A nanobody against phosphoribosyl-ATP pyrophosphatase

The target was phosphoribosyl-ATP pyrophosphatase from Pseudomonas savastanoi pv. phaseolicola.

Target sequence: MTDTLSRLAEVLESRKDAAADSSYVASLYHKGLNKILEKLGEESIETIIAAKDAAVSGDCSDVIYETADLWFHSMVMLAALGQHPQAVLDELDRRFGLSGHAEKAARTAE

Starting nanobody, numbered sequentially along the chain: QVQLVESGGGLAKPGGSLRLSCVATGTIRKISDMGWYRQAPGKDRELVAEIGKLRRTTYADSVKGRFTISRDDAKNAVYLQMSDLKSEDTAVYYCNIEAQLPNRPKIGFDDYWGQGTRVTVSS

In silico complex, binder last:
């Protein structure tokens, strides 16, 4: 996991015990999972709109901006459910490992 | 850089109506939730109503069926239509938006608050 994602995960965890009015993240934890999921859905739509705009204009700065908001809220969702973003990376690695392992096994069984 | 301009407060009789308005001015990259909070003397600030970008609304139980929140994204404005006013609605009402500004790197959103508009309900 990159240093940036690790540092963000630490910040998100530290805000679970913070006062609701002390940060945006703390307010989301106080409001609960359904509010977090609402925000995730909003950012998904904003990301789709930004991507369609970029396809016309050729400028991807907004799609990167909205994708960052989407990733951020998905990490808040994971933290609220007691999960760390490394668990998502581990699942992706498992899928790559299974694909690579199956390919290697087929070659060695020749 | 961002200013929230509230209007529409004042004196009302029980059973009366008021409409609060809040317009966000300045250079704003993105607005998420918009809402109204209130604070009566000697009490904590409480949520009155909130409206999300996709128009999902939340109301305090004490105002359900009497107050209606709406937003106009073209004007960066949020409104609170207050009907059937009661003495317990007497408070300072504060506009709130969650926003991101250009040229300020941010994770998440910051809250911006108006200075408040007083609503007094008395006979």
């Amino acid at each position: 996991m990159t240093d940036t994602l690790s540092r963000l995960a630490e910040v998100l965890e530290s805000r679970k015990d913070a006062a609701a009015d002390s940060s945006y993240v703390a307010s989301l934890y106080h409001k609960g999972l359904n509010k977090i999921l609402e925000k995730l859905g909003e950012e998904s739509i904003e990301t789709i709109i930004a991507a369609k705009d970029a396809a016309v204009s050729g400028d991807c700065s907004d799609v990167i901006y909205e994708t960052a908001d989407l990733w951020f809220h998905s990490m808040v969702m994971l933290a609220a459910l007691g999960q760390h973003p490394q668990a998502v990376l581990d699942e992706l690695d498992r899928r790559f490992g299974l694909s690579g392992h199956a390919e290697k096994a087929a070659r060695t069984a020749e | 850089q961002v200013q929230l301009v509230e209007s529409g407060g004042g004196l009302a009789k029980p059973g009366g109506s008021l409409r609060l308005s809040c317009v966000a001015t300045g250079t704003i990259r993105k607005i998420s939730d918009m809402g109204w909070y209130r604070q009566a003397p000697g009490k904590d600030r409480e949520l009155v109503a909130e409206i999300g970008k996709l128009r999902r609304t939340t109301y305090a139980d004490s105002v359900k069926g009497r107050f209606t929140i709406s937003r106009d994204d073209a004007k960066n404005a949020v409104y609170l239509q207050m009907s059937d006013l009661k003495s317990e609605d007497t408070a300072v009402y504060y506009c709130n938006i969650e926003a991101q500004l250009p040229n300020r790197p941010k994770i998440g959103f910051d809250d911006y608050w108006g200075q408040g508009t007083r609503v007094t309900v008395s006979s």

All structures here were modeled, so every effect on binding is a prediction rather than a measurement.

1. The first mutant combined D33Q, E50Y and K53N. The binder's Asp33, in CDR1, had formed salt bridges with target Lys35 and Lys39. In CDR2, Glu50 had paired with target Lys31 and Lys35, and Lys53 had lain against target Glu42. Predicted binding strength shrank sharply, and the starting design remained the parent. No reliable complex emerged, perhaps because the target's lysines had lost their acidic partners.

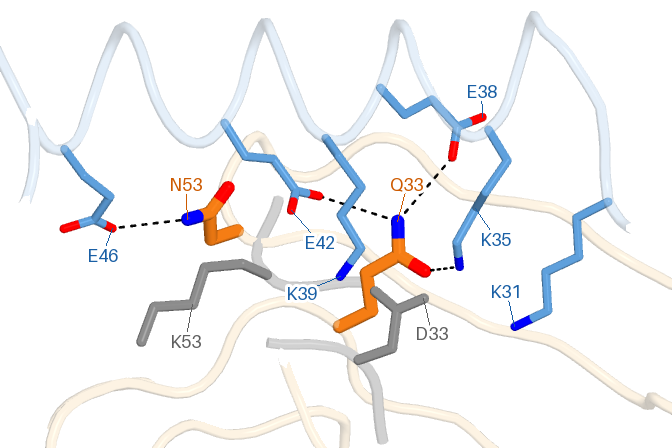
D33Q and K53N near target Lys35, Lys39 and Glu42, with old side chains gray, new ones orange and target residues blue. Here and below, any dashes link polar atoms that lie close in one sampled model; the text follows the consensus of the predictions, so the two can differ.

2. D33A came with G108K, replacing the lysine-binding Asp33 and a CDR3 glycine that grazed target Tyr24 and Phe72. In the model, this binder fell far short of the parent and could not be placed reliably. Alanine cannot form salt bridges, and lysine may have crowded the glycine's spot.

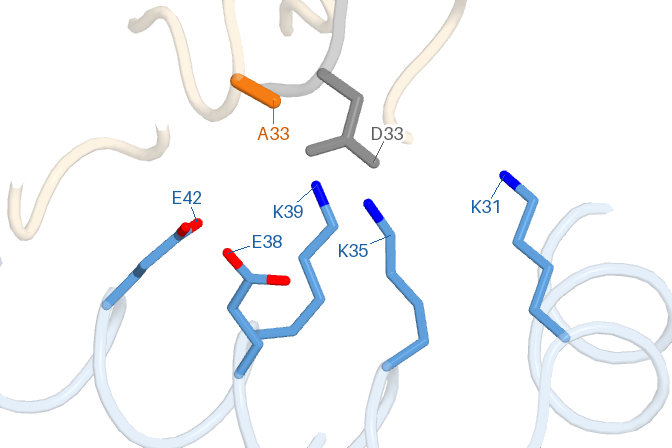
D33A near target Lys35, Glu38, Lys39 and Glu42.

3. S32Y and G108I changed that glycine and the CDR1 serine that hydrogen-bonded to target Lys39. Together they yielded a much looser predicted binder, with an uncertain docking position. Both added bulk where there may have been little room.

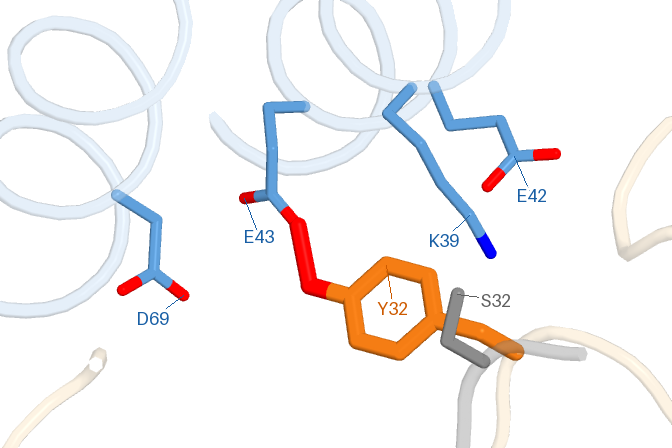
S32Y near target Lys39, Glu42 and Glu43.

4. E98Q and I107Y both lay in CDR3. Glu98 had rested on target Tyr24 and paired with Lys31 and Lys39, while Ile107 had touched target Phe72. The mutant was expected to bind more strongly and became the parent. Gln98 gave up the salt bridges and only brushed Tyr24, while Tyr107 reached target Leu8 as well as Phe72. Those bridges thus looked dispensable, though neither substitution could be credited alone.

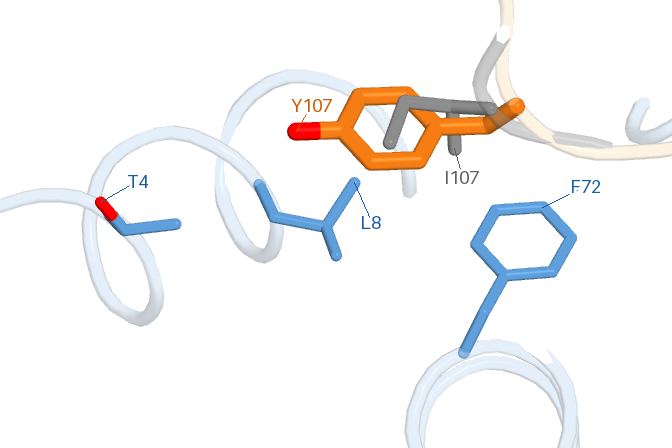
I107Y beside target Thr4, Leu8 and Phe72.

5. D33W and R56P replaced the aspartate between the target's lysines and a CDR2 arginine resting on target Glu38. Computed binding weakened greatly. Trp33 lay across target Lys35, Glu38 and Lys39 and hydrogen-bonded to Glu42, Pro56 hardly reached Glu38, and the binder's Glu50 lost target Lys31. Extra surface contact apparently could not replace charge pairing.

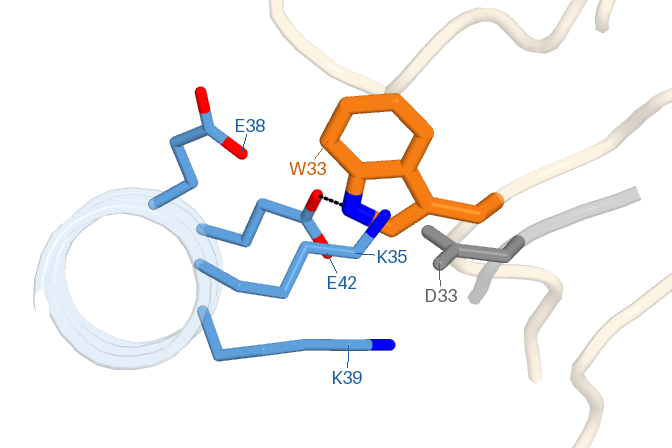
D33W among target Lys35, Glu38, Lys39 and Glu42.

6. K30Q and D33E altered CDR1, where Lys30 had formed salt bridges with target Glu43, Glu66 and Asp69, and Asp33 with Lys35 and Lys39. This binder badly underperformed the parent in the prediction. Glu33 kept its bridges, but Gln30 managed just a hydrogen bond to Glu66, and the binder's Glu50 lost target Lys31. Removing the positive charge from an acidic cluster was a likely cost, though the longer acid may also have fitted poorly.

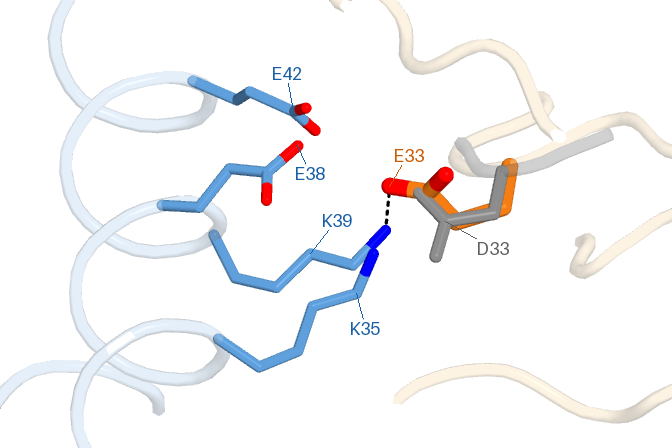
D33E among target Lys35, Glu38, Lys39 and Glu42.

7. S32T, R56T and K106V came together. Ser32 had hydrogen-bonded to target Lys39, Arg56 had leaned on target Glu38, and Lys106 in CDR3 had made no lasting contact. The result was a tighter predicted binder, which became the parent. Thr32 bonded to both Lys39 and Glu42, Thr56 still met Glu38, and Val106 stayed clear of the target. The binder's Lys53 lost a salt bridge to target Glu46. Threonine's extra hydrogen bond may have helped, but it was not tested separately.

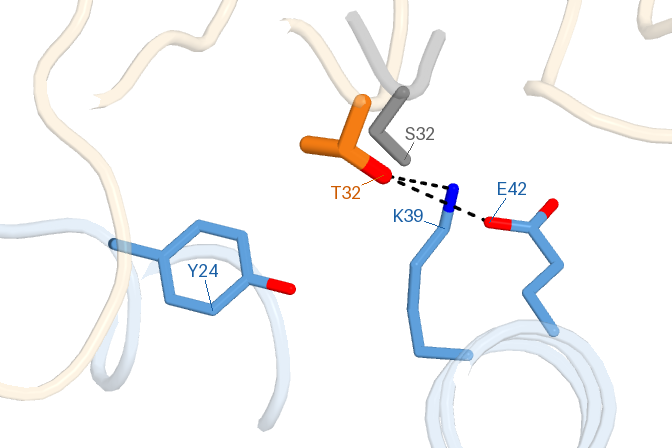
S32T beside target Tyr24, Lys39 and Glu42.

8. R29S changed a CDR1 arginine that paired with target Asp62 and lay on Tyr65, while F109M changed a CDR3 ring resting on target Tyr24. The mutant was expected to bind more weakly than the parent. Met109 still touched Tyr24, but Ser29 lost Asp62 and scarcely reached Tyr65, suggesting that arginine's length and charge were useful.

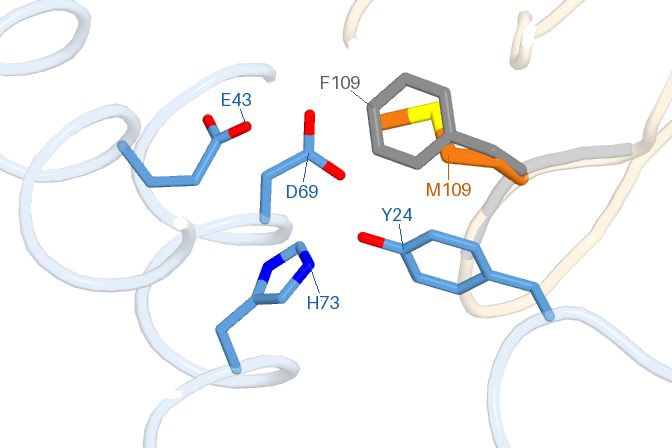
F109M near target Tyr24, Asp69 and His73.

9. K53R and Y107I replaced a lysine lying against target Glu42 and the tyrosine touching target Leu8 and Phe72. Predicted binding strength grew, and this mutant became the parent. Arg53 formed a salt bridge with target Glu46, and the restored Ile107 nestled against target Val11 and Phe72, although the binder's Thr32 lost its bond to Glu42. The new charge pair plausibly helped, and tyrosine at 107 was evidently not essential.

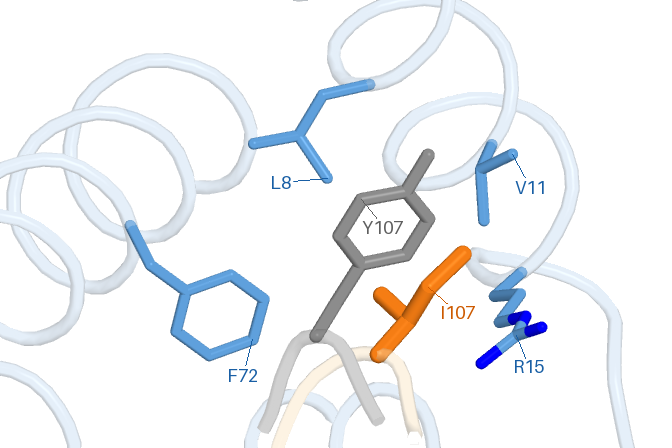
Y107I near target Leu8, Val11 and Phe72.

10. K30V, T56K and I107E replaced the lysine in the target's acidic cluster, the threonine on target Glu38 and the isoleucine on target Val11 and Phe72. The modeled binder was far weaker than the parent. Lys56 paired with Glu38 and Glu107 with target Arg15, but Val30 made no stable contact. The binder's Arg29 switched from target Asp62 to Asp69, and its Gln100 left target Tyr65. The new salt bridges apparently could not repay the lost charged and hydrophobic anchors.

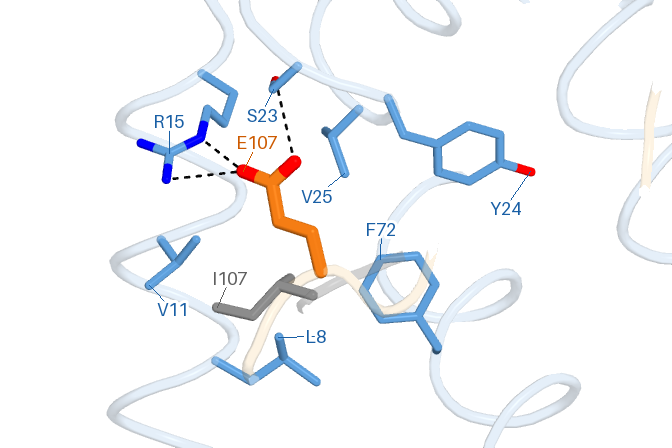
I107E near target Val11, Arg15, Ser23 and Phe72.

11. T32P, G52F and G108L changed the threonine bonded to target Lys39, a CDR2 glycine skimming target Lys39 and Glu42, and the glycine by target Tyr24 and Phe72. They yielded a much looser predicted binder with no dependable placement. Large side chains at the glycines may have obstructed a close approach.

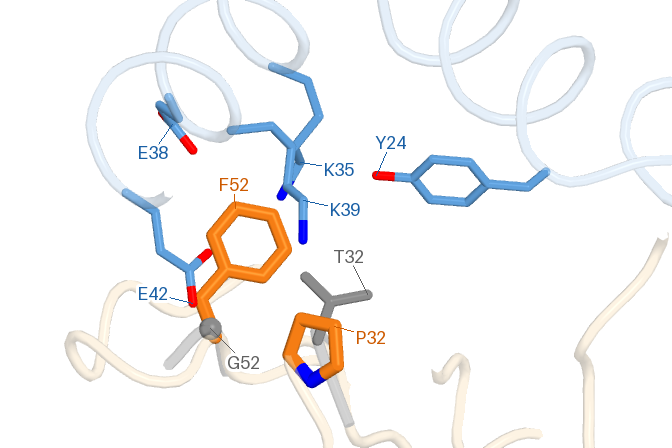
G52F and T32P near target Lys35, Glu38, Lys39 and Glu42.

12. G52Y and T58Q changed CDR2, where Gly52 had lightly touched target Lys39 and Glu42, and Thr58 had no regular partner. Weaker binding than the parent's was expected. Tyr52 lay against target Lys35 and Glu38, and Gln58 stayed free. The binder's Thr56 lost Glu38, so the ring perhaps gained its contacts at a neighbor's expense.

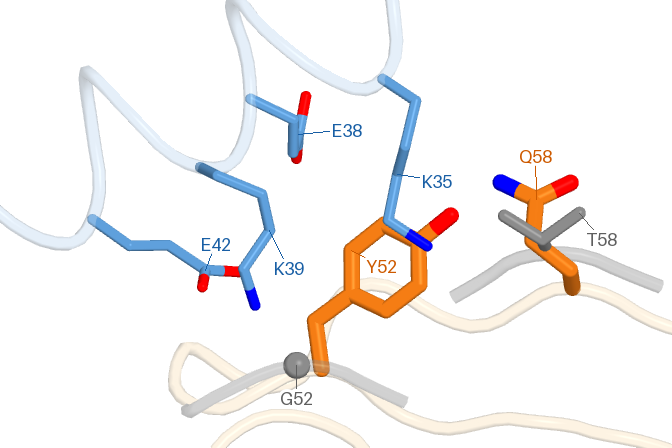
G52Y and T58Q near target Lys35, Glu38 and Lys39.

13. K30Y and F109T replaced the lysine paired with target Glu43, Glu66 and Asp69 and the ring on target Tyr24. Computed binding strength dropped steeply, and no trustworthy complex formed. Losing a charge anchor and an aromatic contact together was probably too much.

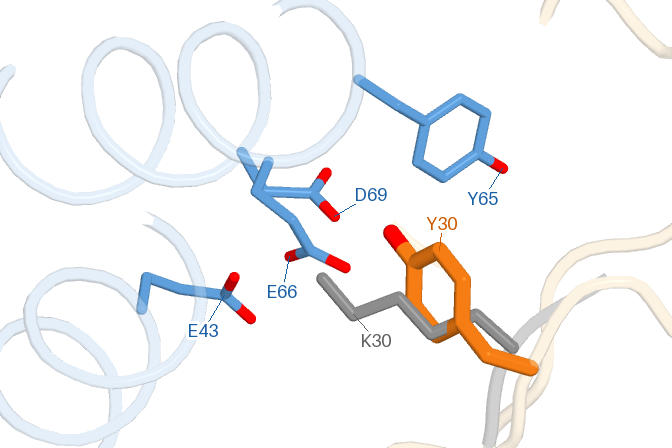
K30Y, laid onto the parent's pose, near target Glu43, Glu66 and Asp69.

14. R29P and G108D changed the arginine on target Asp62 and Tyr65 and the glycine near target Tyr24 and Phe72. This binder trailed the parent by a wide margin in the prediction, and its pose shifted. Pro29 lost contact, Asp108 hydrogen-bonded to Tyr24's backbone, and the binder's Val106 took over target Val11 from Ile107. Either the lost arginine or a reshaped CDR3 could have been responsible.

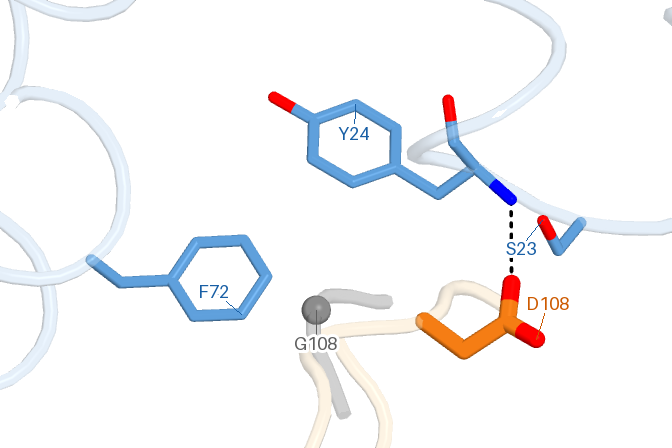
G108D beside target Ser23, Tyr24 and Phe72.

15. T32D, G52S and R53K replaced the threonine on target Lys39, the glycine by target Lys39 and Glu42, and the arginine paired with target Glu46. They gave a looser predicted binder. Lys53 kept Glu46, Ser52 hydrogen-bonded to target Glu38 and Glu42, and Asp32 paired with Lys39. However, Asp32 also sat near target Glu42 and Glu43, and the binder's Glu50 lost target Lys35. Repulsion and that lost bridge may have outweighed the gains.

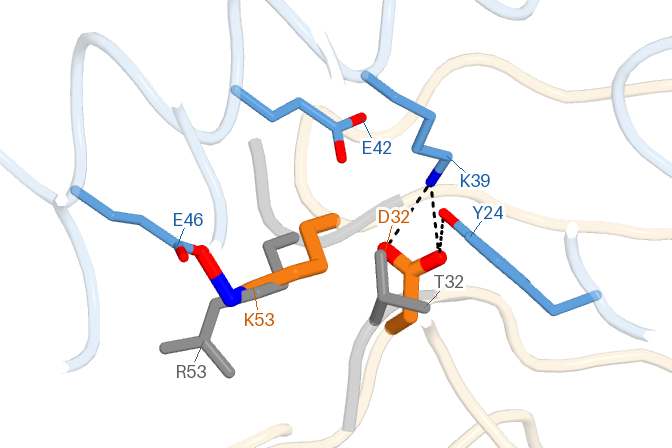
T32D and R53K near target Lys39, Glu42 and Glu46.

16. T32P and G108E altered the threonine bonded to target Lys39 and the glycine bordering target Tyr24 and Phe72. The mutant was expected to bind far more weakly. Pro32 held Lys39 through its backbone, Glu108 found no partner, and the binder's Gln100 lost its hydrogen bond to target Asp69. These modest changes did not fully explain so large a drop.

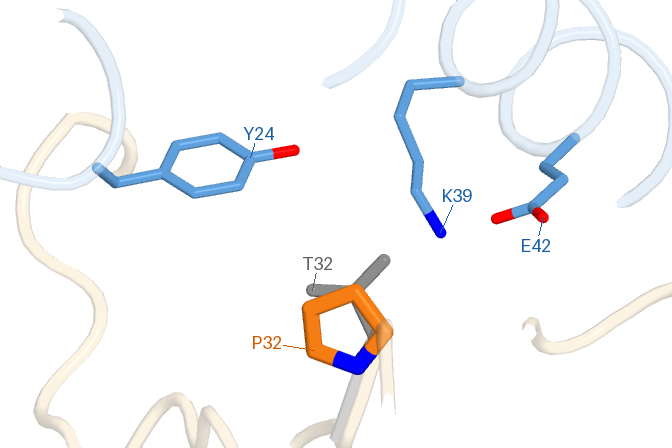
T32P beside target Tyr24, Lys39 and Glu42.

17. R29L, K30N and R53S removed the positive charges facing target Asp62, the cluster around Glu66, and Glu46, respectively. Predicted binding strength declined. Leu29 lost contact, Asn30 hydrogen-bonded to target Asp69, Ser53 bonded to target Glu42 and Glu46, and the binder's Gln100 left target Tyr65. Neutral hydrogen bonds seemed an incomplete replacement for salt bridges on this acidic surface.

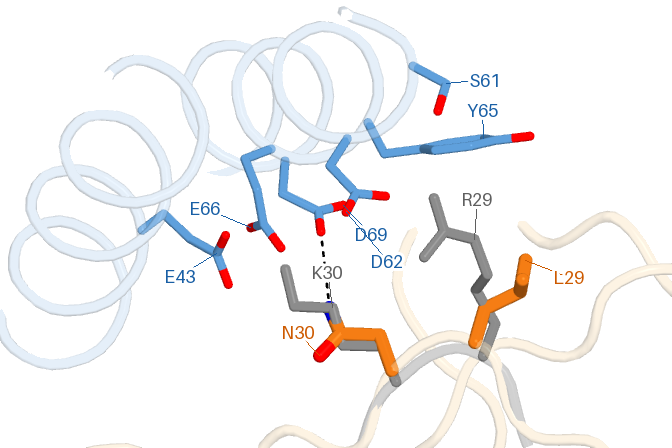
K30N and R29L near target Asp62, Tyr65, Glu66 and Asp69.

18. R29V and Q98R replaced the arginine on target Asp62 and Tyr65 and the glutamine on target Tyr24. In the model, this binder underperformed the parent. Val29 kept Tyr65 but lost the salt bridge. Arg98 kept Tyr24 and hydrogen-bonded to target Ser27, yet sat close to target Lys31, where like charges probably repelled.

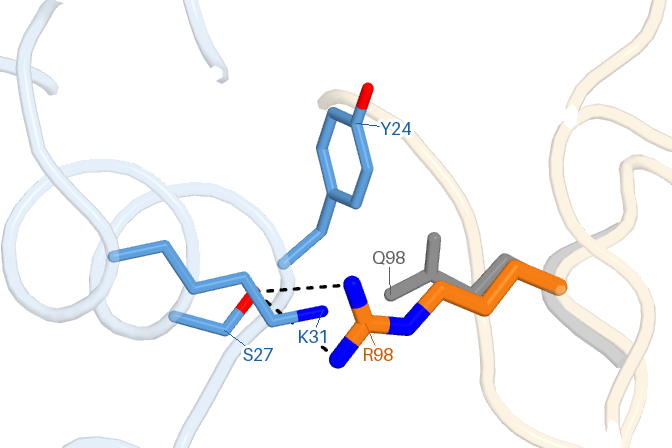
Q98R beside target Tyr24, Ser27 and Lys31.

The best design was mutant 9, which carried S32T, K53R, R56T, E98Q and K106V. It was predicted to bind far better than the start, with a confidently modeled interface.

Final sequence: QVQLVESGGGLAKPGGSLRLSCVATGTIRKITDMGWYRQAPGKDRELVAEIGRLRTTTYADSVKGRFTISRDDAKNAVYLQMSDLKSEDTAVYYCNIQAQLPNRPVIGFDDYWGQGTRVTVSS

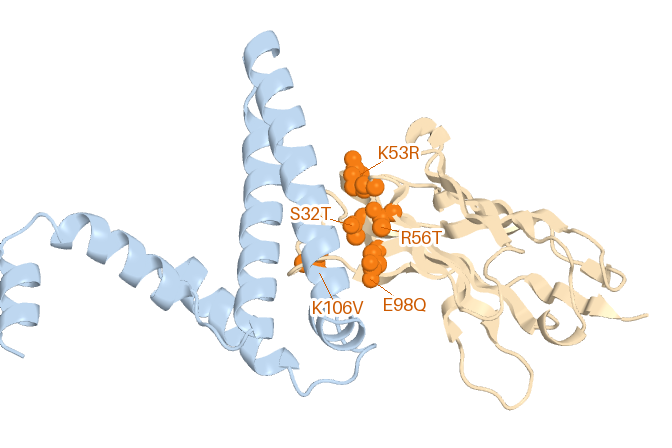
The final complex, with the target pale blue, the binder pale orange and side chains that differ from the start as orange spheres.

The predictions favored matching the charged patches on this target's helices, although substitutions always came in groups, so each position's role remains an inference. Long, positive side chains suited the acidic surface: binder Arg29 for target Asp62, Lys30 for Glu43, Glu66 and Asp69, and Arg53 for Glu46. Binder Asp33 and Glu50 supplied the acids for target Lys31, Lys35 and Lys39.

Neutral polar residues fitted between these patches, with binder Thr32 on target Lys39, Gln98 on Tyr24, and Gln100 on Tyr65 and Asp69. Hydrophobic side chains completed the interface: binder Leu54 on target Glu42 and Ile45, Ile107 on Val11 and Phe72, and Phe109 on Tyr24.

The models disfavored every mutant that replaced binder Arg29, Lys30 or Asp33, or added a side chain at Gly52 or Gly108. They also argued against bulk, proline or negative charge at binder position 32, positive charge at 98, and an acid at 107.